# An antibody Fv against a Treponema VapC ribonuclease

The surface covered by the starting antibody was a helix of the Treponema ribonuclease VapC and the stretch preceding it, a mix of charged and nonpolar side chains. All structures and binding effects were computed estimates, which experiments would have to confirm.

Target sequence: MKAIYLLDTNVISEFAKKIPNEHVLERYYANETRCAIPAVVWQELIYGLEKMPEGKGRCIVADAIENLRSNMDIIPYDAFAAGICGELLARCDAAGTPSSYADTQIAAIAVANNMILVTHNERDFAALCKISMLKIEDWAR

Starting Fv, the first running best: VH: QVQLQQSGPELEKPGASVKISCKASGYTFTDYSMNWVKQSHGKSLEWIGLIFPEDGASSYNQKFRGKATLTVDKSSSTAYMDLLSLTSEDSAVYFCARRGDDHMGAGYWGSGTPVTVSS VL: DIELTQSPAIMSASPGEKVTMTCSASSSVGRVHWYQQKSGTSPKRWIYDASTLTSGVPGRFSGSGSGNSYSLTISSVEAEDDATYYCQQSFKMPLTFGSGTKVEIK

Modelled complex:
């Protein structure tokens, strides 16, 4: 089954919360086999883990990350996505609504692979949606 | 007002199948998942699964995979549950339920559909 | 699956008494929701997010707890409180309910 949903960090972090959003959980479990992680988000997860001090908390996070690696594809930031990212950055600049490199890289991966970006920060991607084919969904809404 | 109107009682023989309906009104049907819950006489509530009407995405309690099938008809704002290969263990009241507006727990419940499987 | 154990299974109370029932989860769930069900009717969400009363629920009801231990308290029971109360977790799929506490008012 080819993945159709690309998950932003804030969606993945929902599963680490003491009190996760129930709509996010329902949507994820209904689409579990259709989700993937962008390489940029994977980088953020590994960085967060490597900053943690040794202990039980770190072990819990490491186990969660290993489970993600085993169950979801990681979608690369390759040359094609990078080309799209360059175009998107320029278009956002020209529109007077510049976008961060990290957010634009995530969007470019989604556009390059015809995926729907799932994020709880729609505002961060609003400018990108206006100037591109980027589709987003907010499962916390 | 949100209302979930369920189909009436069913009496069936072992081995038969039954289709239960849940007609939703008072909200945008495609905005919320529909959950299904089983309550056997003298027993607790068991979550069967859920379906998103927008795209048909569903999740099932493993206990009910192969037993229950969830579908929707968007044009009539109706959710359906099929129960297959009925046994006496399937005799129960079946509820549809929608999450509360706050997304916490089951805020709205159908009236329930009794299913009786007798030999 | 996360198992929710409710205690007691059945209790009797006279009008005006304080009653407390518990819901114990087999692992930490962060919060539970409580449902009231009267004989022959559908469950009603009664308390959600561990302690928030659904609109219209009398103030004599309260919920508390965290992690894997939760309680529902009725400060001064009334005849209309005769029902079965179920707790439910939505922290992990499959969603699970407690076995219920039946409150009988004399």

Binder residues are marked HC (heavy chain) or LC (light chain) and numbered sequentially along each chain. Unmarked residues belong to the target.

## The surface from Lys18 to Arg27

The first candidate had isoleucine in place of HC Leu50, glutamate in place of HC Asp55 and methionine in place of LC Phe91. The original residues contacted Glu26, Arg27 (by a salt bridge) and Pro20, respectively. When binding was assessed, the variant was predicted to bind far less strongly than the running best. It could not be placed reliably, leaving the cause open.

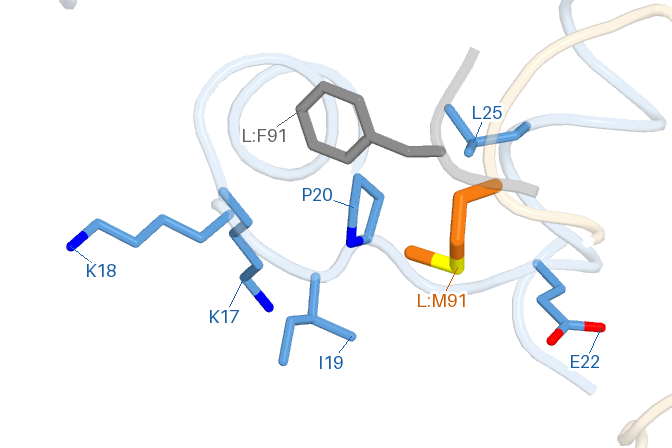
Methionine in place of LC Phe91 near Pro20, with the old side chain gray, the new one orange and target residues blue. Each close-up shows one of several predicted models, with close polar atoms joined by dashes; the description keeps to bonds found in a majority of the models.

The next candidate had glutamine in place of HC Arg99, tryptophan in place of LC Gly30 and methionine in place of LC Phe91. The arginine had paired with Glu26, the glycine had grazed Lys18 and Ile19, and the phenylalanine had covered Pro20. The modelled interaction suffered. LC Trp30 reached Ile19, Pro20 and Leu25, but LC Met91 left Pro20 and HC Gln99 offered only hydrogen bonds. Losing the salt bridge may have outweighed the added packing.

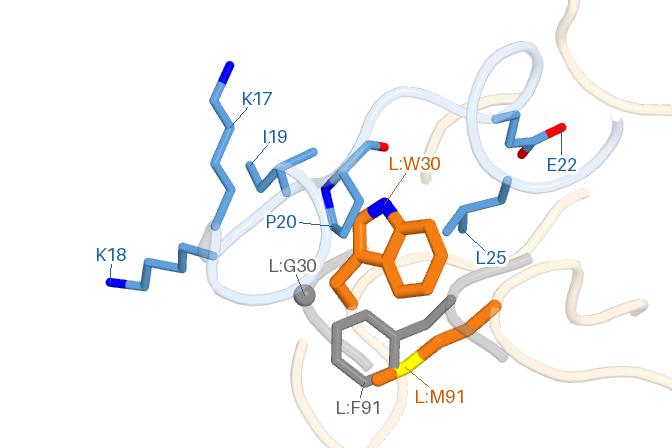
Tryptophan in place of LC Gly30 and methionine in place of LC Phe91, with Ile19, Pro20 and Leu25.

## Contacts of CDR-L1

Serine in place of HC His103, which skimmed Glu22 and Arg141, was combined with tyrosine in place of LC Gly30, beside Lys18 and Ile19. The complex was predicted to form more readily, and this became the running best. The binder shifted, and LC Tyr30 lay against Ile60 and Asp63, hydrogen-bonding to the latter. The ring probably supplied a foothold on this second helical segment that glycine could not.

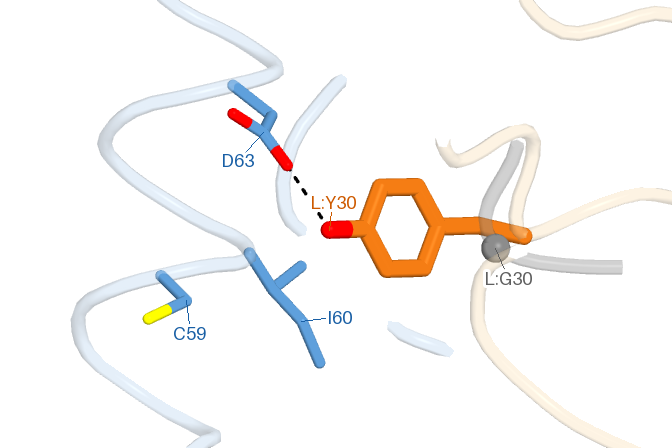
Tyrosine in place of LC Gly30 beside Cys59, Ile60 and Asp63, with the old binder laid onto the new pose.

Next came tryptophan in place of that LC Tyr30, methionine in place of LC Val32 and phenylalanine in place of LC Leu95. Neither the valine nor the leucine had a lasting target contact. The binder was predicted to bind tighter, and all three mutations were carried forward. LC Trp30 kept the tyrosine's contacts and added Lys56 and Cys59, LC Phe95 reached Tyr29, and LC Met32 made no persistent contact. The larger aromatics plausibly buried more surface.

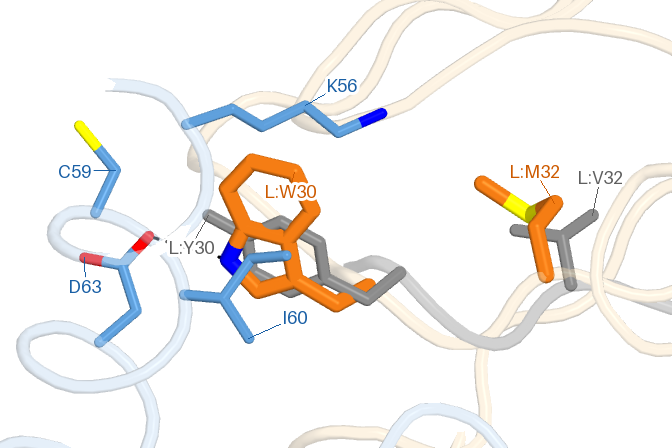
Tryptophan in place of LC Tyr30 and methionine in place of LC Val32, with Lys56, Cys59, Ile60 and Asp63.

## Around Arg27 and Tyr29

Alanine in place of HC Phe52, which rested on Arg27, accompanied glycine in place of LC Ser28, near Asp63, and leucine in place of LC Ser90, whose backbone bonded to Tyr29. The variant was computed to bind far less strongly than the running best. HC Ala52 only brushed Ala30, and the LC Ser90 bond disappeared. A methyl group presumably could not replace a ring lying against arginine.

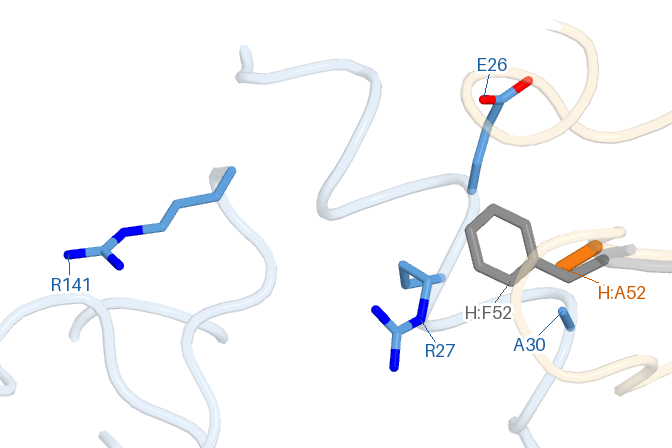
Alanine in place of HC Phe52, with Glu26, Arg27 and Ala30.

Another candidate had lysine in place of HC Asp102, at the edge of Glu22, tryptophan in place of LC Met93 and isoleucine in place of LC Phe95. Both LC residues had contacted Tyr29, and the methionine also Glu32. The predicted interaction suffered greatly. The binder moved, LC Trp93 met Glu26 and Tyr29, and the other new residues found no stable partner. Redistributing bulk around Tyr29 may have spoiled the fit.

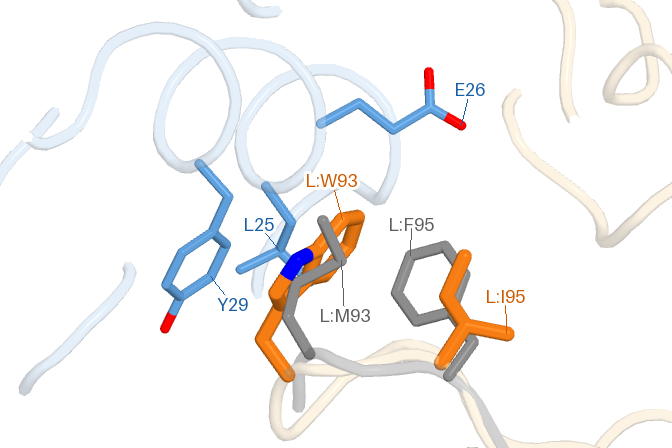
Tryptophan in place of LC Met93 and isoleucine in place of LC Phe95 near Glu26 and Tyr29, with the old binder laid onto the new pose.

## CDR-L3 between Tyr29 and Asn67

LC Phe91 now lay against Asp63, Ala64 and Asn67, with backbone hydrogen bonds to Tyr29 and Asn67. Asparagine in its place came with histidine in place of HC Tyr32, marginal to His23 and Glu26, and arginine in place of HC Ser59, which bonded to the backbone of Tyr29 and Ala30. The complex was expected to form far less readily. No dependable binding geometry emerged to explain why.

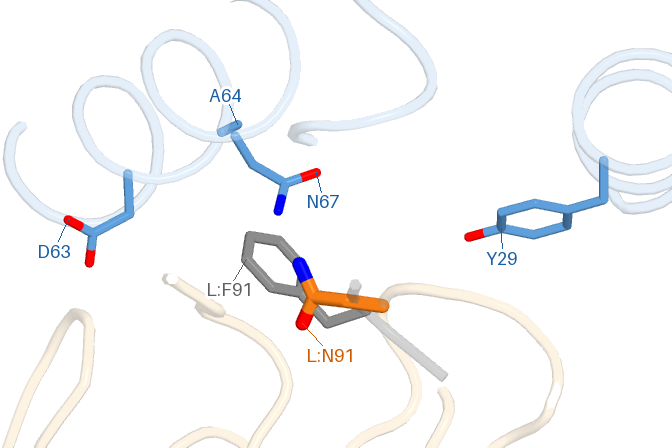
Asparagine in place of LC Phe91, with Tyr29, Asp63, Ala64 and Asn67.

Serine was then tried in place of both HC Tyr32 and LC Phe91, starting from the same contacts. The binder was expected to bind more loosely. LC Ser91 kept the backbone bond to Tyr29 but lost Asp63, Ala64 and Asn67, suggesting that this patch needed the ring's bulk.

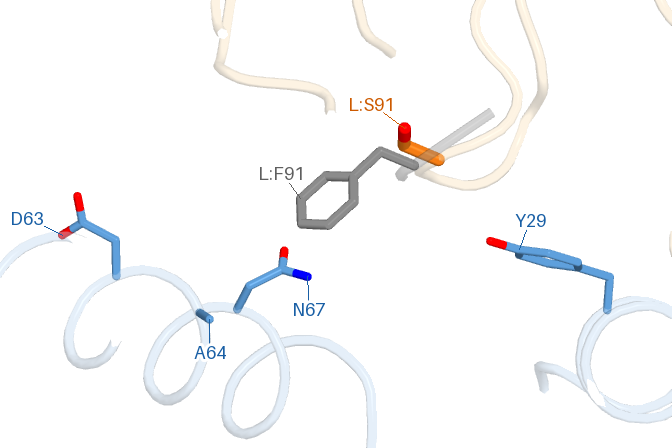
Serine in place of LC Phe91, with Tyr29, Asp63, Ala64 and Asn67.

## The acidic residues Glu22, Glu26 and Glu32

Alanine in place of HC Ser33, whose backbone bonded to Glu26, was paired with lysine in place of HC Arg99, which bonded to His23 and formed a salt bridge with Glu26. The variant was predicted to bind less strongly than the running best. HC Ala33 preserved the serine's contacts, whereas HC Lys99 lost His23 and paired with Glu22 instead. Arginine's longer, forked side chain probably suited Glu26 better.

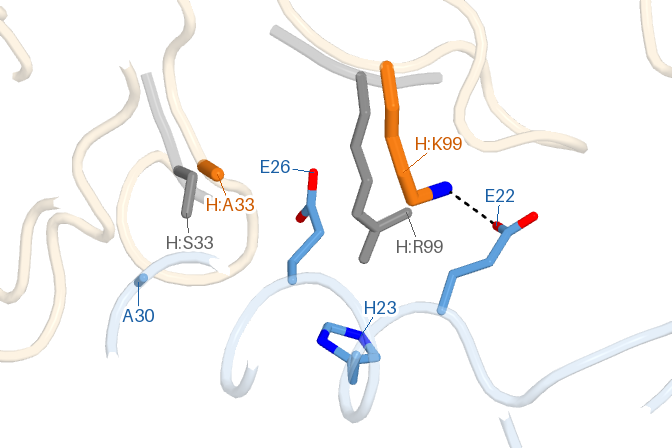
Lysine in place of HC Arg99 and alanine in place of HC Ser33, with Glu22, His23 and Glu26.

Alanine in place of HC Ser33, against Glu26, returned with glutamate in place of HC Asp31, the salt-bridge partner of Arg141, and threonine in place of LC Met93, against Tyr29 and Glu32. The modelled interaction benefited, making this the running best. LC Thr93 retained the packing and added a hydrogen bond to Glu32, while HC Asp55 gained one to Asn31. These bonds may have more than offset the loss of the Arg141 bridge.

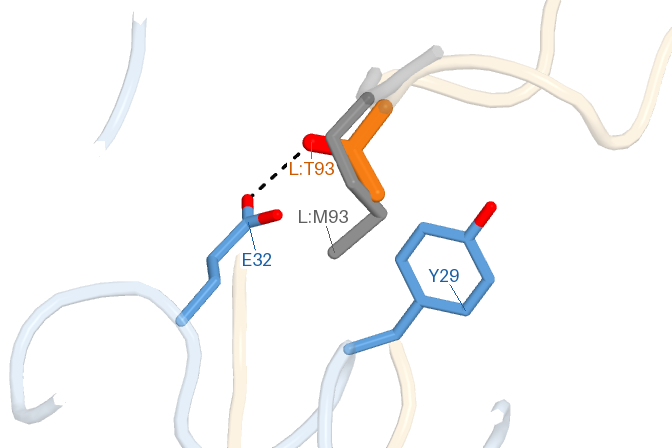
Threonine in place of LC Met93, with Tyr29 and Glu32.

## CDR-H2 and the rim of the site

Threonine in place of HC Ala57, which sat on Ala30, joined histidine in place of HC Ser103 and lysine in place of LC Ser28, peripheral to Glu22 and Asp63, respectively. The complex was predicted to form far less readily. HC His103 reached Ile19, but HC Thr57 only grazed Ala30 and HC Asp55 lost Asn31. A branched side chain may have disturbed this close approach.

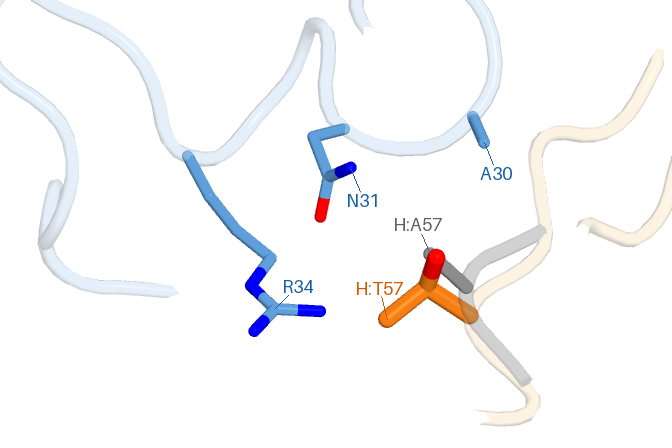
Threonine in place of HC Ala57, with Ala30, Asn31 and Arg34.

With tyrosine in place of HC Ser58, near Ala30, and leucine in place of LC Lys92, against Asn67, the binder was computed to bind more loosely. HC Tyr58 made a backbone bond with Ala30, and LC Leu92 still met Asn67. These contacts did not explain the decline, although LC Trp30 lost Lys56 and Cys59.

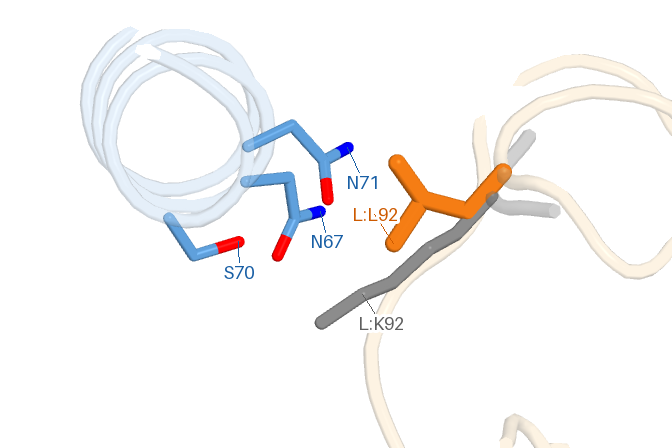
Leucine in place of LC Lys92, with Asn67, Ser70 and Asn71.

A further candidate had isoleucine in place of HC Phe52, which spanned His23, Glu26 and Arg27, asparagine in place of HC Ser58, near Ala30, and serine in place of LC Arg31, hydrogen-bonded to Tyr29. It was computed to bind far less strongly than the running best. HC Ile52 traded His23 for Ala30, and LC Ser31 no longer held the target. The flat ring and the long arginine may both have been missed.

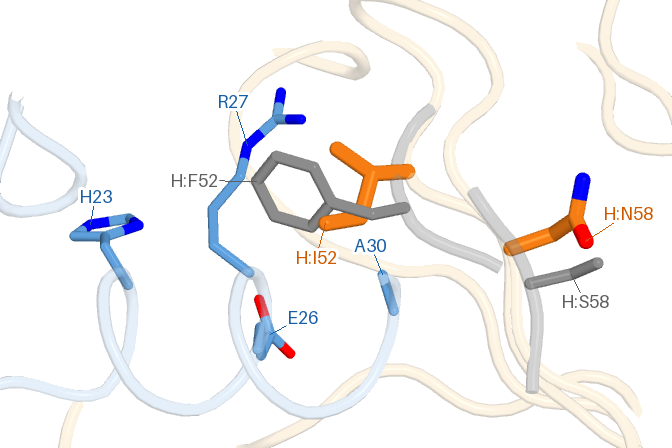
Isoleucine in place of HC Phe52 and asparagine in place of HC Ser58, with His23, Glu26, Arg27 and Ala30.

## The face of Tyr29 and Ala30

Tyrosine in place of HC Leu50, which covered Tyr29 and Ala30, came with phenylalanine in place of LC Arg31, bonded to Tyr29, and asparagine in place of LC Lys92, against Asn67. The predicted interaction suffered severely. Placement was too uncertain to read contacts, so crowding by the new rings remained conjecture.

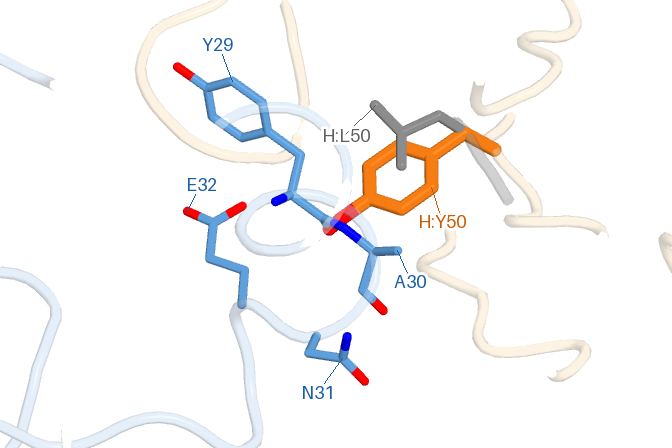
Tyrosine in place of HC Leu50, with Tyr29, Ala30, Asn31 and Glu32.

Lysine in place of the same HC Leu50 was combined with proline in place of LC Ser90, which only brushed Tyr29. The complex was expected to form far less readily. Again no trustworthy arrangement emerged; a charge on a nonpolar patch or a constrained loop could have been responsible.

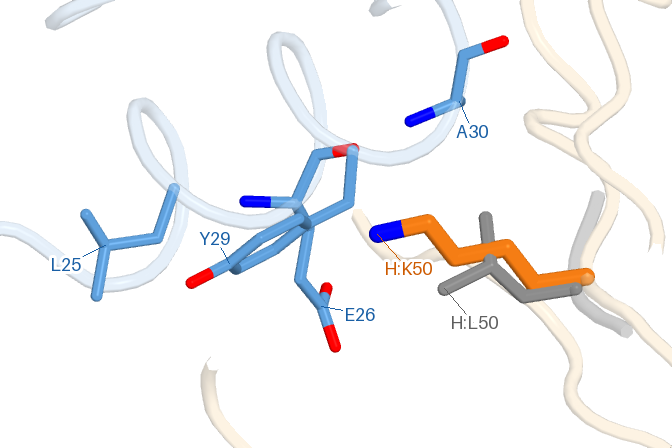
Lysine in place of HC Leu50 near Tyr29 and Ala30, with the variant laid onto the earlier design's pose.

With proline in place of HC Ala33 and methionine in place of LC Thr93, residues hydrogen-bonded to Glu26 and Glu32, respectively, the binder was predicted to bind far more loosely. Packing persisted, but both bonds vanished, probably because proline lacks a backbone NH and methionine a hydroxyl.

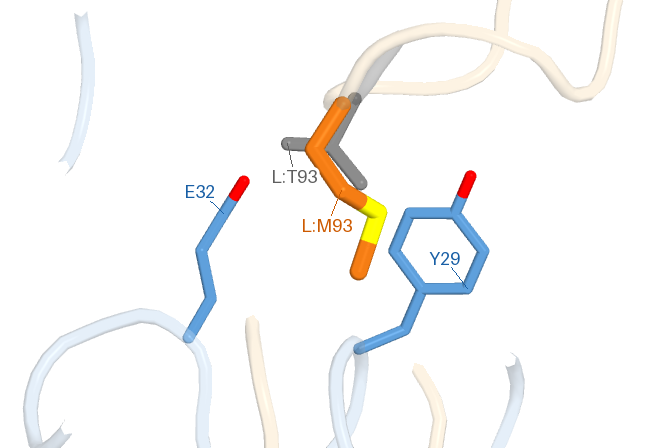
Methionine in place of LC Thr93, with Tyr29 and Glu32.

## The assembled interface

The best design overall carried HC Glu31, HC Ala33, HC Ser103, LC Trp30, LC Met32, LC Thr93 and LC Phe95. It was predicted to bind far more strongly than the starting Fv, with a confidently modelled interface.

Final sequence: VH: QVQLQQSGPELEKPGASVKISCKASGYTFTEYAMNWVKQSHGKSLEWIGLIFPEDGASSYNQKFRGKATLTVDKSSSTAYMDLLSLTSEDSAVYFCARRGDDSMGAGYWGSGTPVTVSS VL: DIELTQSPAIMSASPGEKVTMTCSASSSVWRMHWYQQKSGTSPKRWIYDASTLTSGVPGRFSGSGSGNSYSLTISSVEAEDDATYYCQQSFKTPFTFGSGTKVEIK

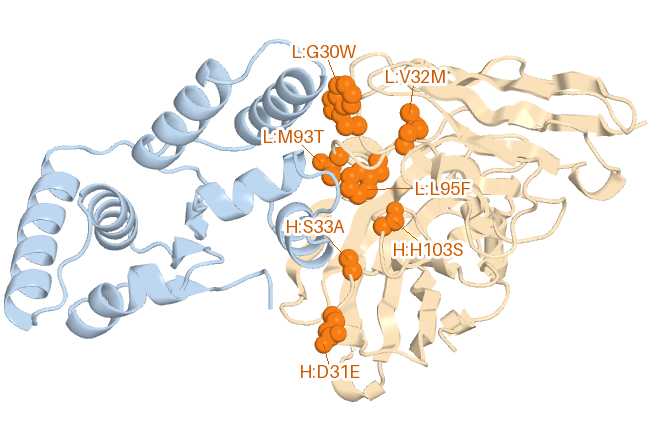
The whole final complex, with the target pale blue, the binder pale orange and side chains that differ from the start as orange spheres.

Because mutations always came in groups, individual preferences were inferred. The predictions favored a binder that bridged two helical segments. On the segment from Lys56 to Asn67, they favored large aromatics, namely LC Trp30 over Ile60 and Asp63, and LC Phe91 over Ala64 and Asn67.

On the segment from Glu22 to Asn31, Glu26 was best served by HC Arg99 and a free backbone NH at HC position 33, and Arg27 by the ring of HC Phe52 and the charge of HC Asp55. Tyr29 and Ala30 suited nonpolar packing from HC Leu50, HC Ala57, HC Met104 and LC Phe95, with hydrogen bonds from HC Ser59 and LC Arg31. Neighboring Glu32 suited the small hydroxyl-bearing LC Thr93.

The predictions argued against removing the rings of HC Phe52 or LC Phe91, replacing HC Leu50 or HC Arg99, placing proline at HC position 33, or enlarging HC Ala57 or LC Thr93.